The target was a bacterial CHC2 zinc finger domain-containing protein, possibly a single domain of it: IPERFLDELIARTDLVDLVSESVHLTKKGSSYWGCCPFHSEKTPSFHVVPDRQIYKCFGCGKGGGAINFVMELENLSFREA

The starting binder was an antibody Fv: VH: QVQLQESGPGLVKPSQTLSLTCSFSGFSLSTLGRGVGWIRQPSGKGLEWLAHITWKDFKGYNPSLKSRLTISKDTSKNQVSLKITSVTAADTAVYFCAHANLEELSFDYWGQGTLVTVSS VL: DIQMTQSTSSLSASVGDRVTITCRASQSILRVLNWYQQKPGKAVKLLIYYADKLQSGVPSRFSGSGSGTDYTLTISSLQQEDFATYFCQQDLDKHYTFGQGTKLEIK

Backbone model:
């Protein structure tokens, strides 16, 4: 499968649905919060904004969209392997 | 209504620690999705973000200044404090605090700013 | 860190002009870009957030556009009170960065 086609498919995926596969999200106001999957934390600091399809972690500072999320998870899984 | 006001010493000698306080009203830093940031502007220059603190006490610092910055909050007093150690003339600036709207990802309300001059 | 560049440091314009101010990010910021207005002696004012959303209380002659790395602020019919310095700012990562500012002056 061409990488550009995969990137397009990921970019069309709803970010809340995508993140929810790895992170327990709780709706607070107009957005979602959970514990960041990219660093160790016990207190939710990972913010997902459904209207904008972006996330931002206020603990580690990582932010992006669906493609960035998948790339960060792949990077993390590779290092742990 | 959201209001913020900075207070500081006005004049600080080189090598000393600059202490700034942001007093605010119209919101609480115990409320989800709220934060306070510090931004400065040297005379005739642009805006430089220094630090922020969130309702959960998560902190971020400008990496070029991180070793010199300490941010803290007192939620019961509606105050946020910033300390800058080992100041030089390059730290002369107007210092602003601003409400960080973490749901909209912006600094939507700012204080008027307070001038701090570093001089012998 | 994400660098924000406003290539024009000052612009001269007349009341009634259409004015466009540009901002470029060193990498994609996914439209997480804000515009601020600064006038001497006044608090900094948020105008636009998320590239094109108008902040409450801001006149509709202000608009924003852009995606990826390239963003613009447009004033459709310049008013006397619009002469100010305008800053763009990215809020995608925790190391918030501002453009250098564009000063809009009376011609």
């Amino acid at each position: 499968i061409p990488e550009r086609f995969l990137d397009e498919l990921i970019a069309r995926t709803d970010l809340v649905d995508l993140v929810s596969e790895s992170v327990h999200l709780t709706k607070k106001g107009s957005s979602y919060w959970g514990c960041c999957p990219f660093h160790s934390e016990k207190t939710p600091s990972f913010h997902v904004v459904p209207d904008r399809q972006i996330y931002k972690c206020f603990g580690c500072g990582k932010g992006g969209g669906a493609i960035n999320f998948v790339m960060e998870l792949e990077n993390l899984s590779f290092r742990e392997a | 209504q959201v209001q913020l006001q900075e207070s500081g010493p006005g004049l600080v000698k080189p090598s000393q620690t600059l202490s700034l306080t942001c007093s605010f009203s119209g919101f609480s830093l115990s409320t989800l999705g709220r934060g306070v940031g510090w931004i400065r502007q040297p005379s005739g220059k642009g805006l430089e973000w220094l630090a922020h603190i969130t309702w959960k006490d998560f902190k971020g610092y400008n990496p070029s200044l991180k070793s010199r910055l300490t941010i803290s909050k007192d939620t019961s007093k509606n105050q946020v404090s910033l300390k800058i150690t080992s100041v030089t003339a390059a730290d002369t600036a107007v210092y602003f605090c601003a409400h960080a709207n973490l749901e909209e990802l912006s600094f939507d309300y700012w204080g008027q700013g307070t001038l701090v001059t570093v001089s012998s | 860190d994400i660098q924000m560049t406003q290539s024009t440091s000052s612009l001269s314009a007349s009341v009634g002009d259409r004015v466009t101010i540009t901002c470029r990010a060193s990498q994609s910021i996914l439209r997480v870009l804000n515009w601020y207005q600064q006038k001497p002696g006044k608090a900094v004012k948020l105008l636009i957030y998320y590239a094109d959303k108008l902040q409450s209380g801001v006149p509709s002659r202000f608009s924003g556009s852009g995606s990826g790395t390239d963003y613009t602020l447009t004033i459709s019919s310049l008013q006397q009170e619009d002469f100010a310095t305008y800053f763009c700012q990215q809020d995608l990562d925790k190391h918030y960065t501002f453009g250098q500012g564009t000063k809009l002056e009376i011609k």

At the site, the heavy chain covered target Trp33 and His47, both on strands, and the loop residue Phe58. The light chain met target Arg52, Ile54 and Lys56, along with the stretch from Cys60 to Gly64. Numbering is sequential along each chain and follows no antibody scheme.

All structures here were modeled, so read every effect on binding as a prediction rather than a measurement. Each variant was built on and compared with the reference, the best design up to that point.

## Heavy-chain L102I and light-chain Y96W

The first variant combined heavy-chain L102I with light-chain Y96W. Predicted outcome: loss of affinity. In CDR-H3, Leu102 had rested against target Phe58 and made a backbone hydrogen bond to target His47, while Tyr96 in CDR-L3 only grazed target Lys56 and Phe58. The variant could not be placed reliably on the target, and neither swap could be blamed alone.

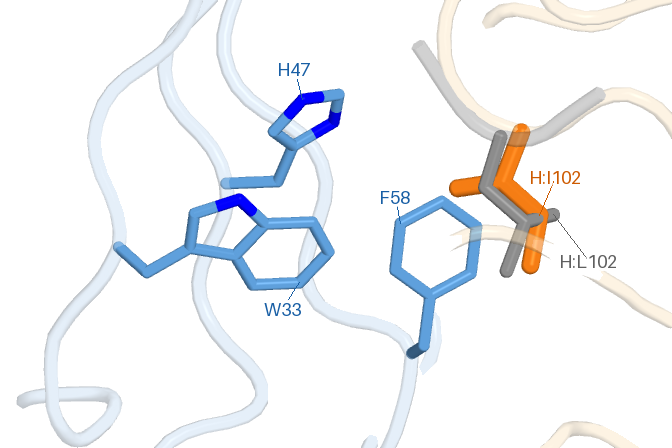
Heavy-chain L102I is shown with the old side chain in gray, the new one in orange, and target Trp33, His47 and Phe58 in blue. Here and below, any dashes link polar atoms that lie close in one sampled model; the text follows the consensus of the predictions, so the two can differ.

## Light-chain L30I

The light-chain L30I variant was predicted to be a worse binder than the reference. Leu30 in CDR-L1 had lain against target Ile54 and Gly64, and isoleucine gave no dependable pose. Both are hydrophobic, but isoleucine branches closer to the backbone, so shape may have mattered here.

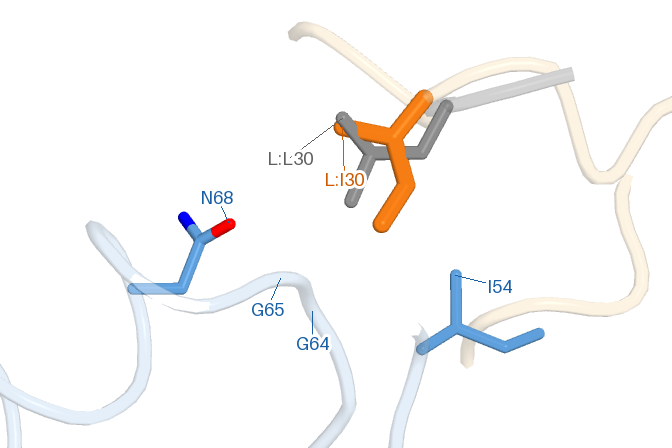
Light-chain L30I appears beside target Ile54, Gly64, Gly65 and Asn68.

## Heavy-chain L32S and light-chain L30R

Think of heavy-chain L32S with light-chain L30R as a predicted downgrade to binding. Leu32 in CDR-H1 had touched target Lys28 and Trp33, and light-chain Leu30 had covered target Ile54 and Gly64. No trustworthy complex emerged. Trading leucines for polar side chains plausibly cost hydrophobic packing, though their effects were not separated.

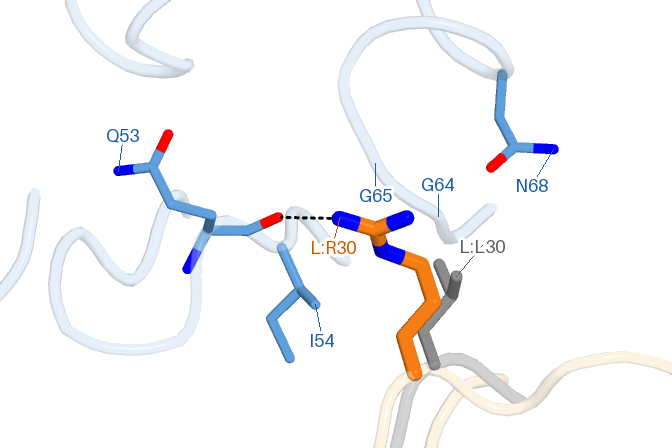
Light-chain L30R is drawn with target Gln53, Ile54, Gly64 and Asn68.

## Heavy-chain E103S

All told, the heavy-chain E103S variant bound more weakly in the model. Glu103 in CDR-H3 had leaned on target His47. Serine may have been too short to replace it, but the variant's placement was too uncertain to tell.

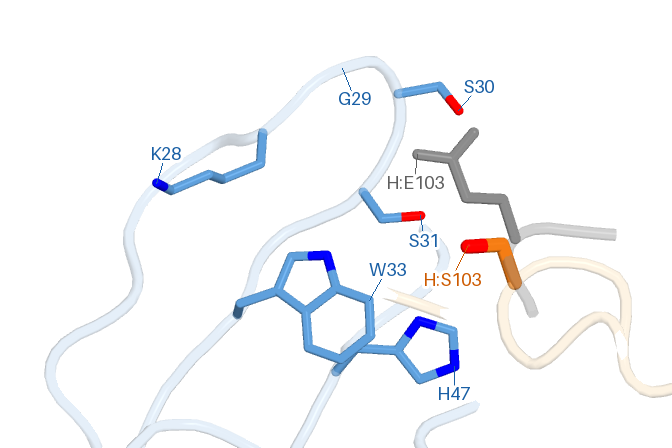
Heavy-chain E103S is shown near target Ser30, Ser31, Trp33 and His47.

## Heavy-chain F58L

Consider heavy-chain F58L, which left predicted binding about the same. This CDR-H2 phenylalanine had contacted target Ser45, Phe58 and Gly59. Leucine kept all but Gly59, while light-chain Tyr49 lost touch with target Arg52. The aromatic ring seemed dispensable, but the starting design remained the reference.

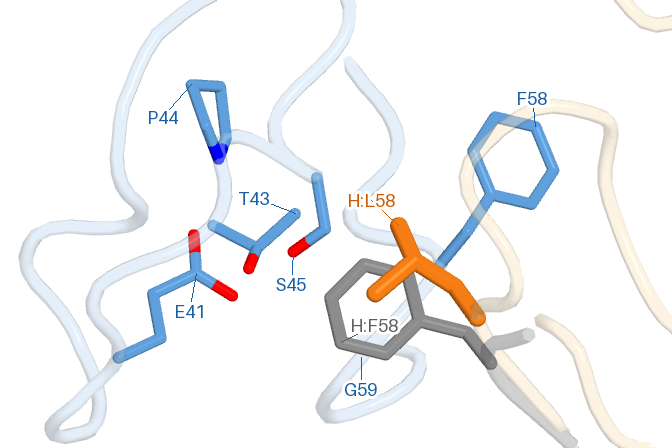
Heavy-chain F58L appears with target Ser45, Phe58 and Gly59.

## Heavy-chain W55Y and L102G

For heavy-chain W55Y with L102G, the predicted outcome was a loss of affinity. Trp55 in CDR-H2 had sat against target Trp33, and Leu102 against target Phe58. The new contacts could not be modeled with confidence. A smaller ring offers less surface and glycine loosens a loop, so either swap could have contributed.

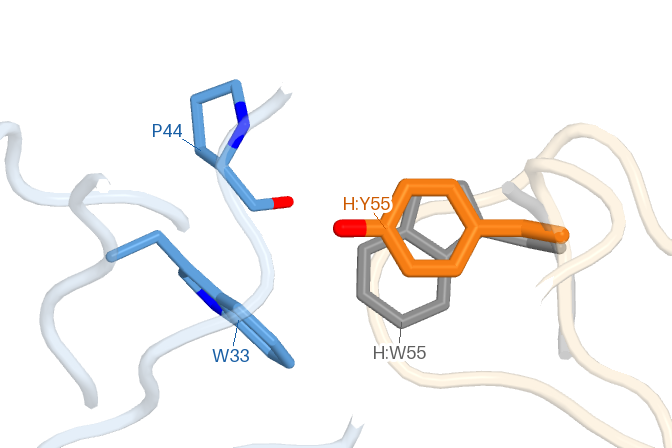
Heavy-chain W55Y, with the variant laid onto the earlier design's pose, is shown beside target Trp33 and Pro44.

## Heavy-chain L102N

The heavy-chain L102N variant was computed to be about as good a binder as the reference. Asparagine still met target Phe58 but lost the backbone hydrogen bond to target His47. Heavy-chain Trp55 gained contact with target Phe58, and heavy-chain Lys56 formed a salt bridge to target Glu41 and a hydrogen bond to the target's Thr43 backbone. Meanwhile, heavy-chain Phe58 left target Ser45, and light-chain Leu92 left target Gly63. Gains and losses may have canceled, and the swap was not kept.

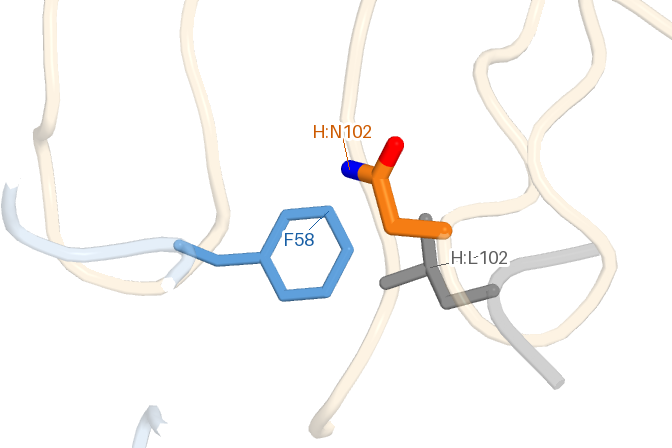
Heavy-chain L102N is drawn next to target Phe58.

## Heavy-chain W55M

Think of heavy-chain W55M as a roughly neutral swap for predicted binding. Methionine lay against target Trp33 as tryptophan had, suggesting that a flexible hydrophobic side chain could do the same job. The reference stayed unchanged.

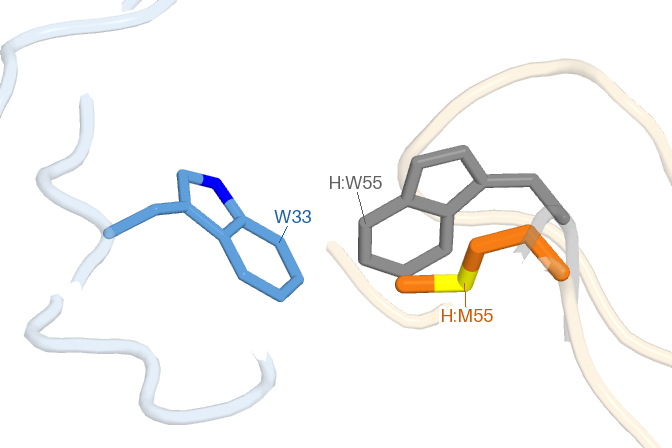
Heavy-chain W55M is shown with target Trp33.

## Heavy-chain F58N

Overall, the heavy-chain F58N variant was predicted to bind more strongly. Asparagine retained contact with target Ser45 and Phe58 but not Gly59. Target Arg52 also lost its packing with light-chain Tyr49 and the hydrogen bond from light-chain Tyr50 to its backbone. These losses did not explain the gain, although a small amide may have suited this partly polar patch better than phenylalanine or leucine. This variant became the reference.

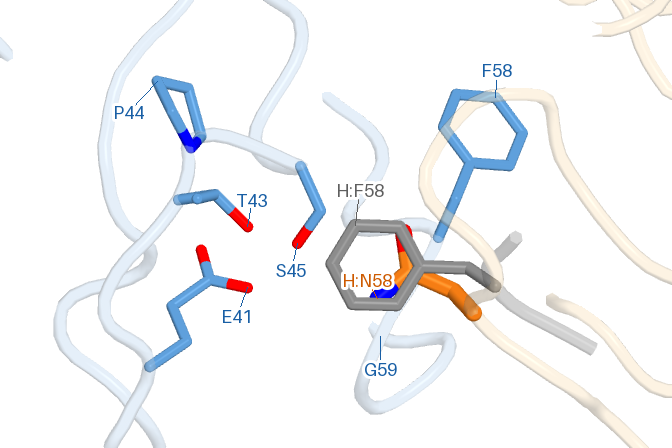
Heavy-chain F58N appears among target Glu41, Thr43, Ser45, Phe58 and Gly59.

## Heavy-chain L102A

Consider heavy-chain L102A, which improved modeled binding. Alanine preserved the contact with target Phe58 and the backbone hydrogen bond to target His47, and also reached target Trp33. Elsewhere, heavy-chain Trp55 met target Phe58, heavy-chain Lys56 formed a salt bridge with target Glu41, and light-chain Tyr96 hydrogen-bonded to target Lys56. Light-chain Lys94 lost its packing on target Cys60 and its backbone bond with target Gly61.

A smaller side chain can add contacts, here perhaps by letting the heavy-chain loops settle closer. L102A joined F58N in the reference.

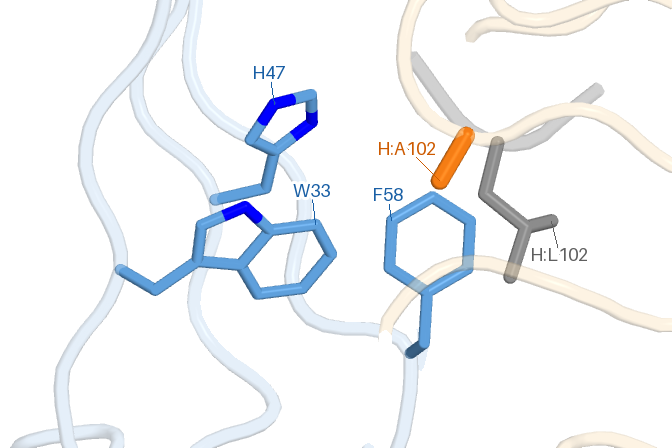
Heavy-chain L102A is shown with target Trp33, His47 and Phe58.

## Heavy-chain K56E

The next swap was heavy-chain K56E. Predicted outcome: loss of affinity. This CDR-H2 lysine had paired with target Glu41, hydrogen-bonded to target Thr43, and rested on that threonine and target Ser45. Glutamate kept only the packing on Thr43, and the reversed charge probably faced repulsion from Glu41. Light-chain Lys94 regained its backbone bond with target Gly61, apparently without making up the difference.

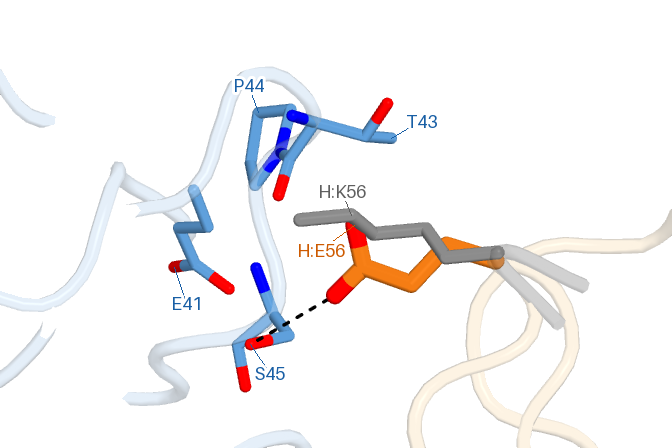
Heavy-chain K56E is drawn beside target Glu41, Thr43, Pro44 and Ser45.

## Heavy-chain N58W and light-chain L92R

The variant carrying heavy-chain N58W and light-chain L92R was predicted to be a far worse binder than the reference. Asn58 had contacted target Phe58 and Gly59, and Leu92 in CDR-L3 had lain over target Gly63. No reliable binding arrangement was found. Either larger side chain might have crowded the interface.

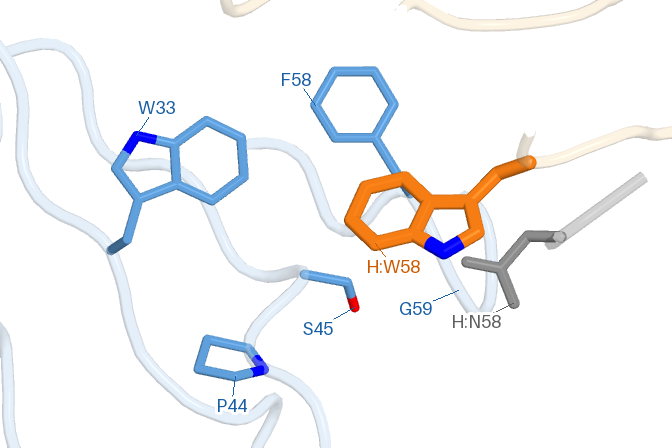
Heavy-chain N58W appears near target Trp33, Pro44, Ser45, Phe58 and Gly59.

## Heavy-chain E103Y

All told, the heavy-chain E103Y variant bound far more weakly in the model. In the current reference, Glu103 hydrogen-bonded to target Ser30 and Ser31. Tyrosine gave up those bonds and lay on target Trp33, which lost contact with heavy-chain Ala102. The backbone bond from light-chain Asp93 to target Lys56 also disappeared. The ring may have disturbed the close fit around Ala102.

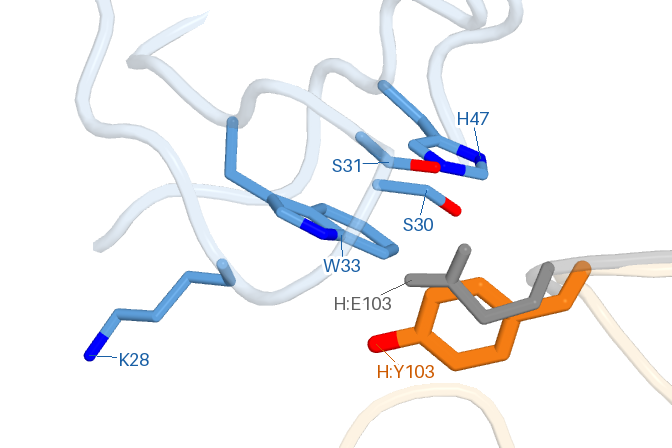
Heavy-chain E103Y is shown with target Ser30, Ser31, Trp33 and His47.

## Heavy-chain N58F

Consider heavy-chain N58F, which greatly worsened predicted binding. Restoring the original phenylalanine added target Ser45 to this position's contacts with target Phe58 and Gly59, but light-chain Asp93 lost its backbone bond to target Lys56. Extra bulk on one side may have unsettled the other. The reversal supported the preference for asparagine, now with heavy-chain Ala102 present.

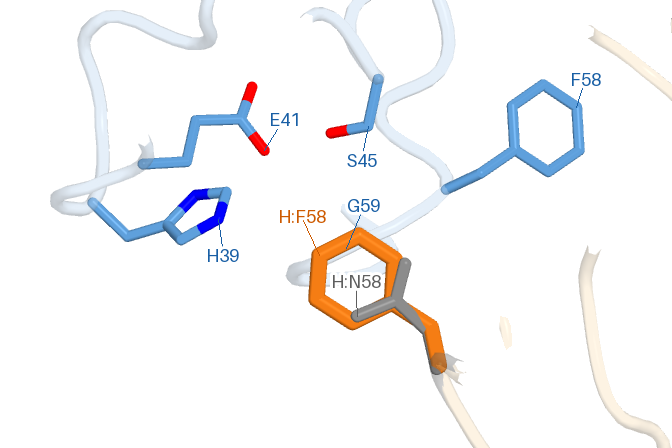
Heavy-chain N58F is drawn with target His39, Glu41, Ser45, Phe58 and Gly59.

## Heavy-chain G60M and light-chain D91P

Think of heavy-chain G60M with light-chain D91P as a predicted upgrade to binding. Gly60 in CDR-H2 had made no lasting contact, and methionine only brushed target Phe58 and Gly61. In CDR-L3, proline gave up Asp91's salt bridge with target Lys56 but kept the backbone hydrogen bond. Light-chain Leu92 added a backbone bond to the same lysine, and heavy-chain His52 and Thr54 closed onto target Phe58. Hydrogen bonds from heavy-chain Glu103 to target Ser30 and from light-chain Tyr96 to target Lys56 were lost.

Proline may have steadied its loop, and methionine may have filled space, but neither was tested alone. Both entered the reference.

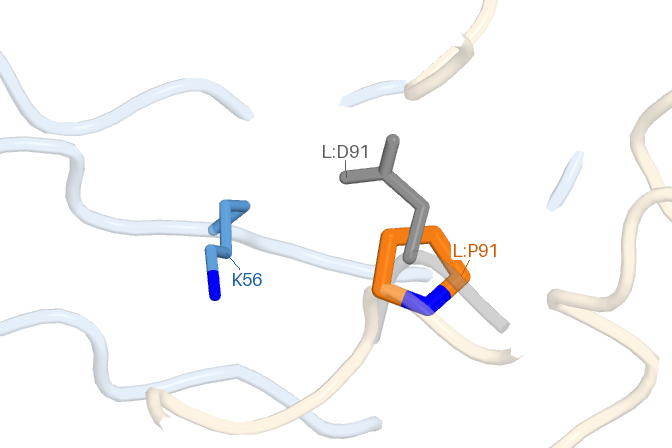
Light-chain D91P appears beside target Lys56.

## Light-chain L92W

For light-chain L92W, the predicted outcome was a loss of affinity. Tryptophan kept leucine's backbone bond to target Lys56 and its contact with target Gly63, and spread onto target Ile54 and Gly64. Light-chain Lys53 gained a salt bridge with target Asp51. However, heavy-chain His52 and Thr54 came away from target Phe58, and heavy-chain Leu105 from target Lys56. The large ring may have shifted the binder, costing more across the interface than it gained locally. The swap was not kept.

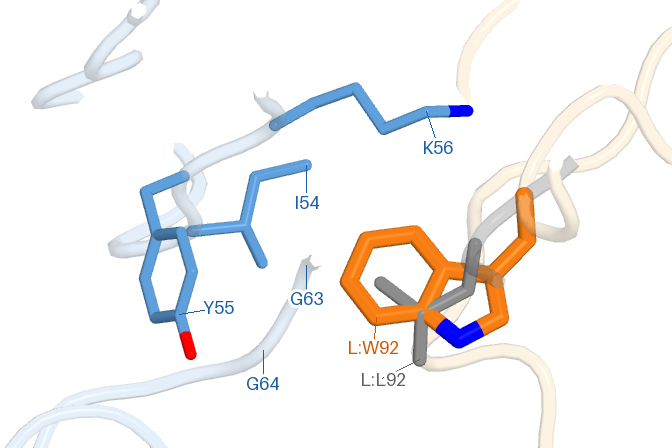
Light-chain L92W is shown with target Ile54, Lys56, Gly63 and Gly64.

## The final design and the target's preferences

The best design carried heavy-chain F58N, G60M and L102A with light-chain D91P. Its interface was modeled with confidence, and it was predicted to bind far better than the starting design.

Its sequence was: VH: QVQLQESGPGLVKPSQTLSLTCSFSGFSLSTLGRGVGWIRQPSGKGLEWLAHITWKDNKMYNPSLKSRLTISKDTSKNQVSLKITSVTAADTAVYFCAHANAEELSFDYWGQGTLVTVSS VL: DIQMTQSTSSLSASVGDRVTITCRASQSILRVLNWYQQKPGKAVKLLIYYADKLQSGVPSRFSGSGSGTDYTLTISSLQQEDFATYFCQQPLDKHYTFGQGTKLEIK

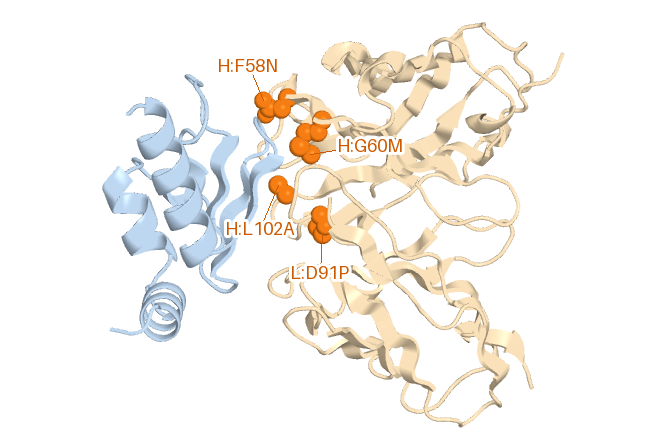
The whole final complex shows the target in pale blue and the binder in pale orange, with side chains that differ from the start as orange spheres.

The predictions favored a close fit around target Trp33 and Phe58, supplied by heavy-chain Leu32, His52, Thr54, Trp55, Asn58, Ala102 and Leu105. Within that chain, they preferred a small residue at 102 and a compact polar one at 58, and accepted tryptophan or methionine at 55. They also favored keeping glutamate at 103 and lysine at 56, where it hydrogen-bonded to the target's Thr43 loop.

On the light chain, the favored design held target Lys56 through the backbone of Pro91, Leu92 and Asp93, with the proline accompanied by heavy-chain Met60. Hydrophobic Leu30 and Val32 covered target Ile54, while Tyr50 and the acidic Asp52 engaged target Arg52.

The models argued against aromatic bulk at heavy-chain 58 and 103 or light-chain 92, a negative charge at heavy-chain 56, and even a conservative replacement of light-chain Leu30. They tended to favor side chains that let both chains sit against the target together over larger ones that added contact only locally.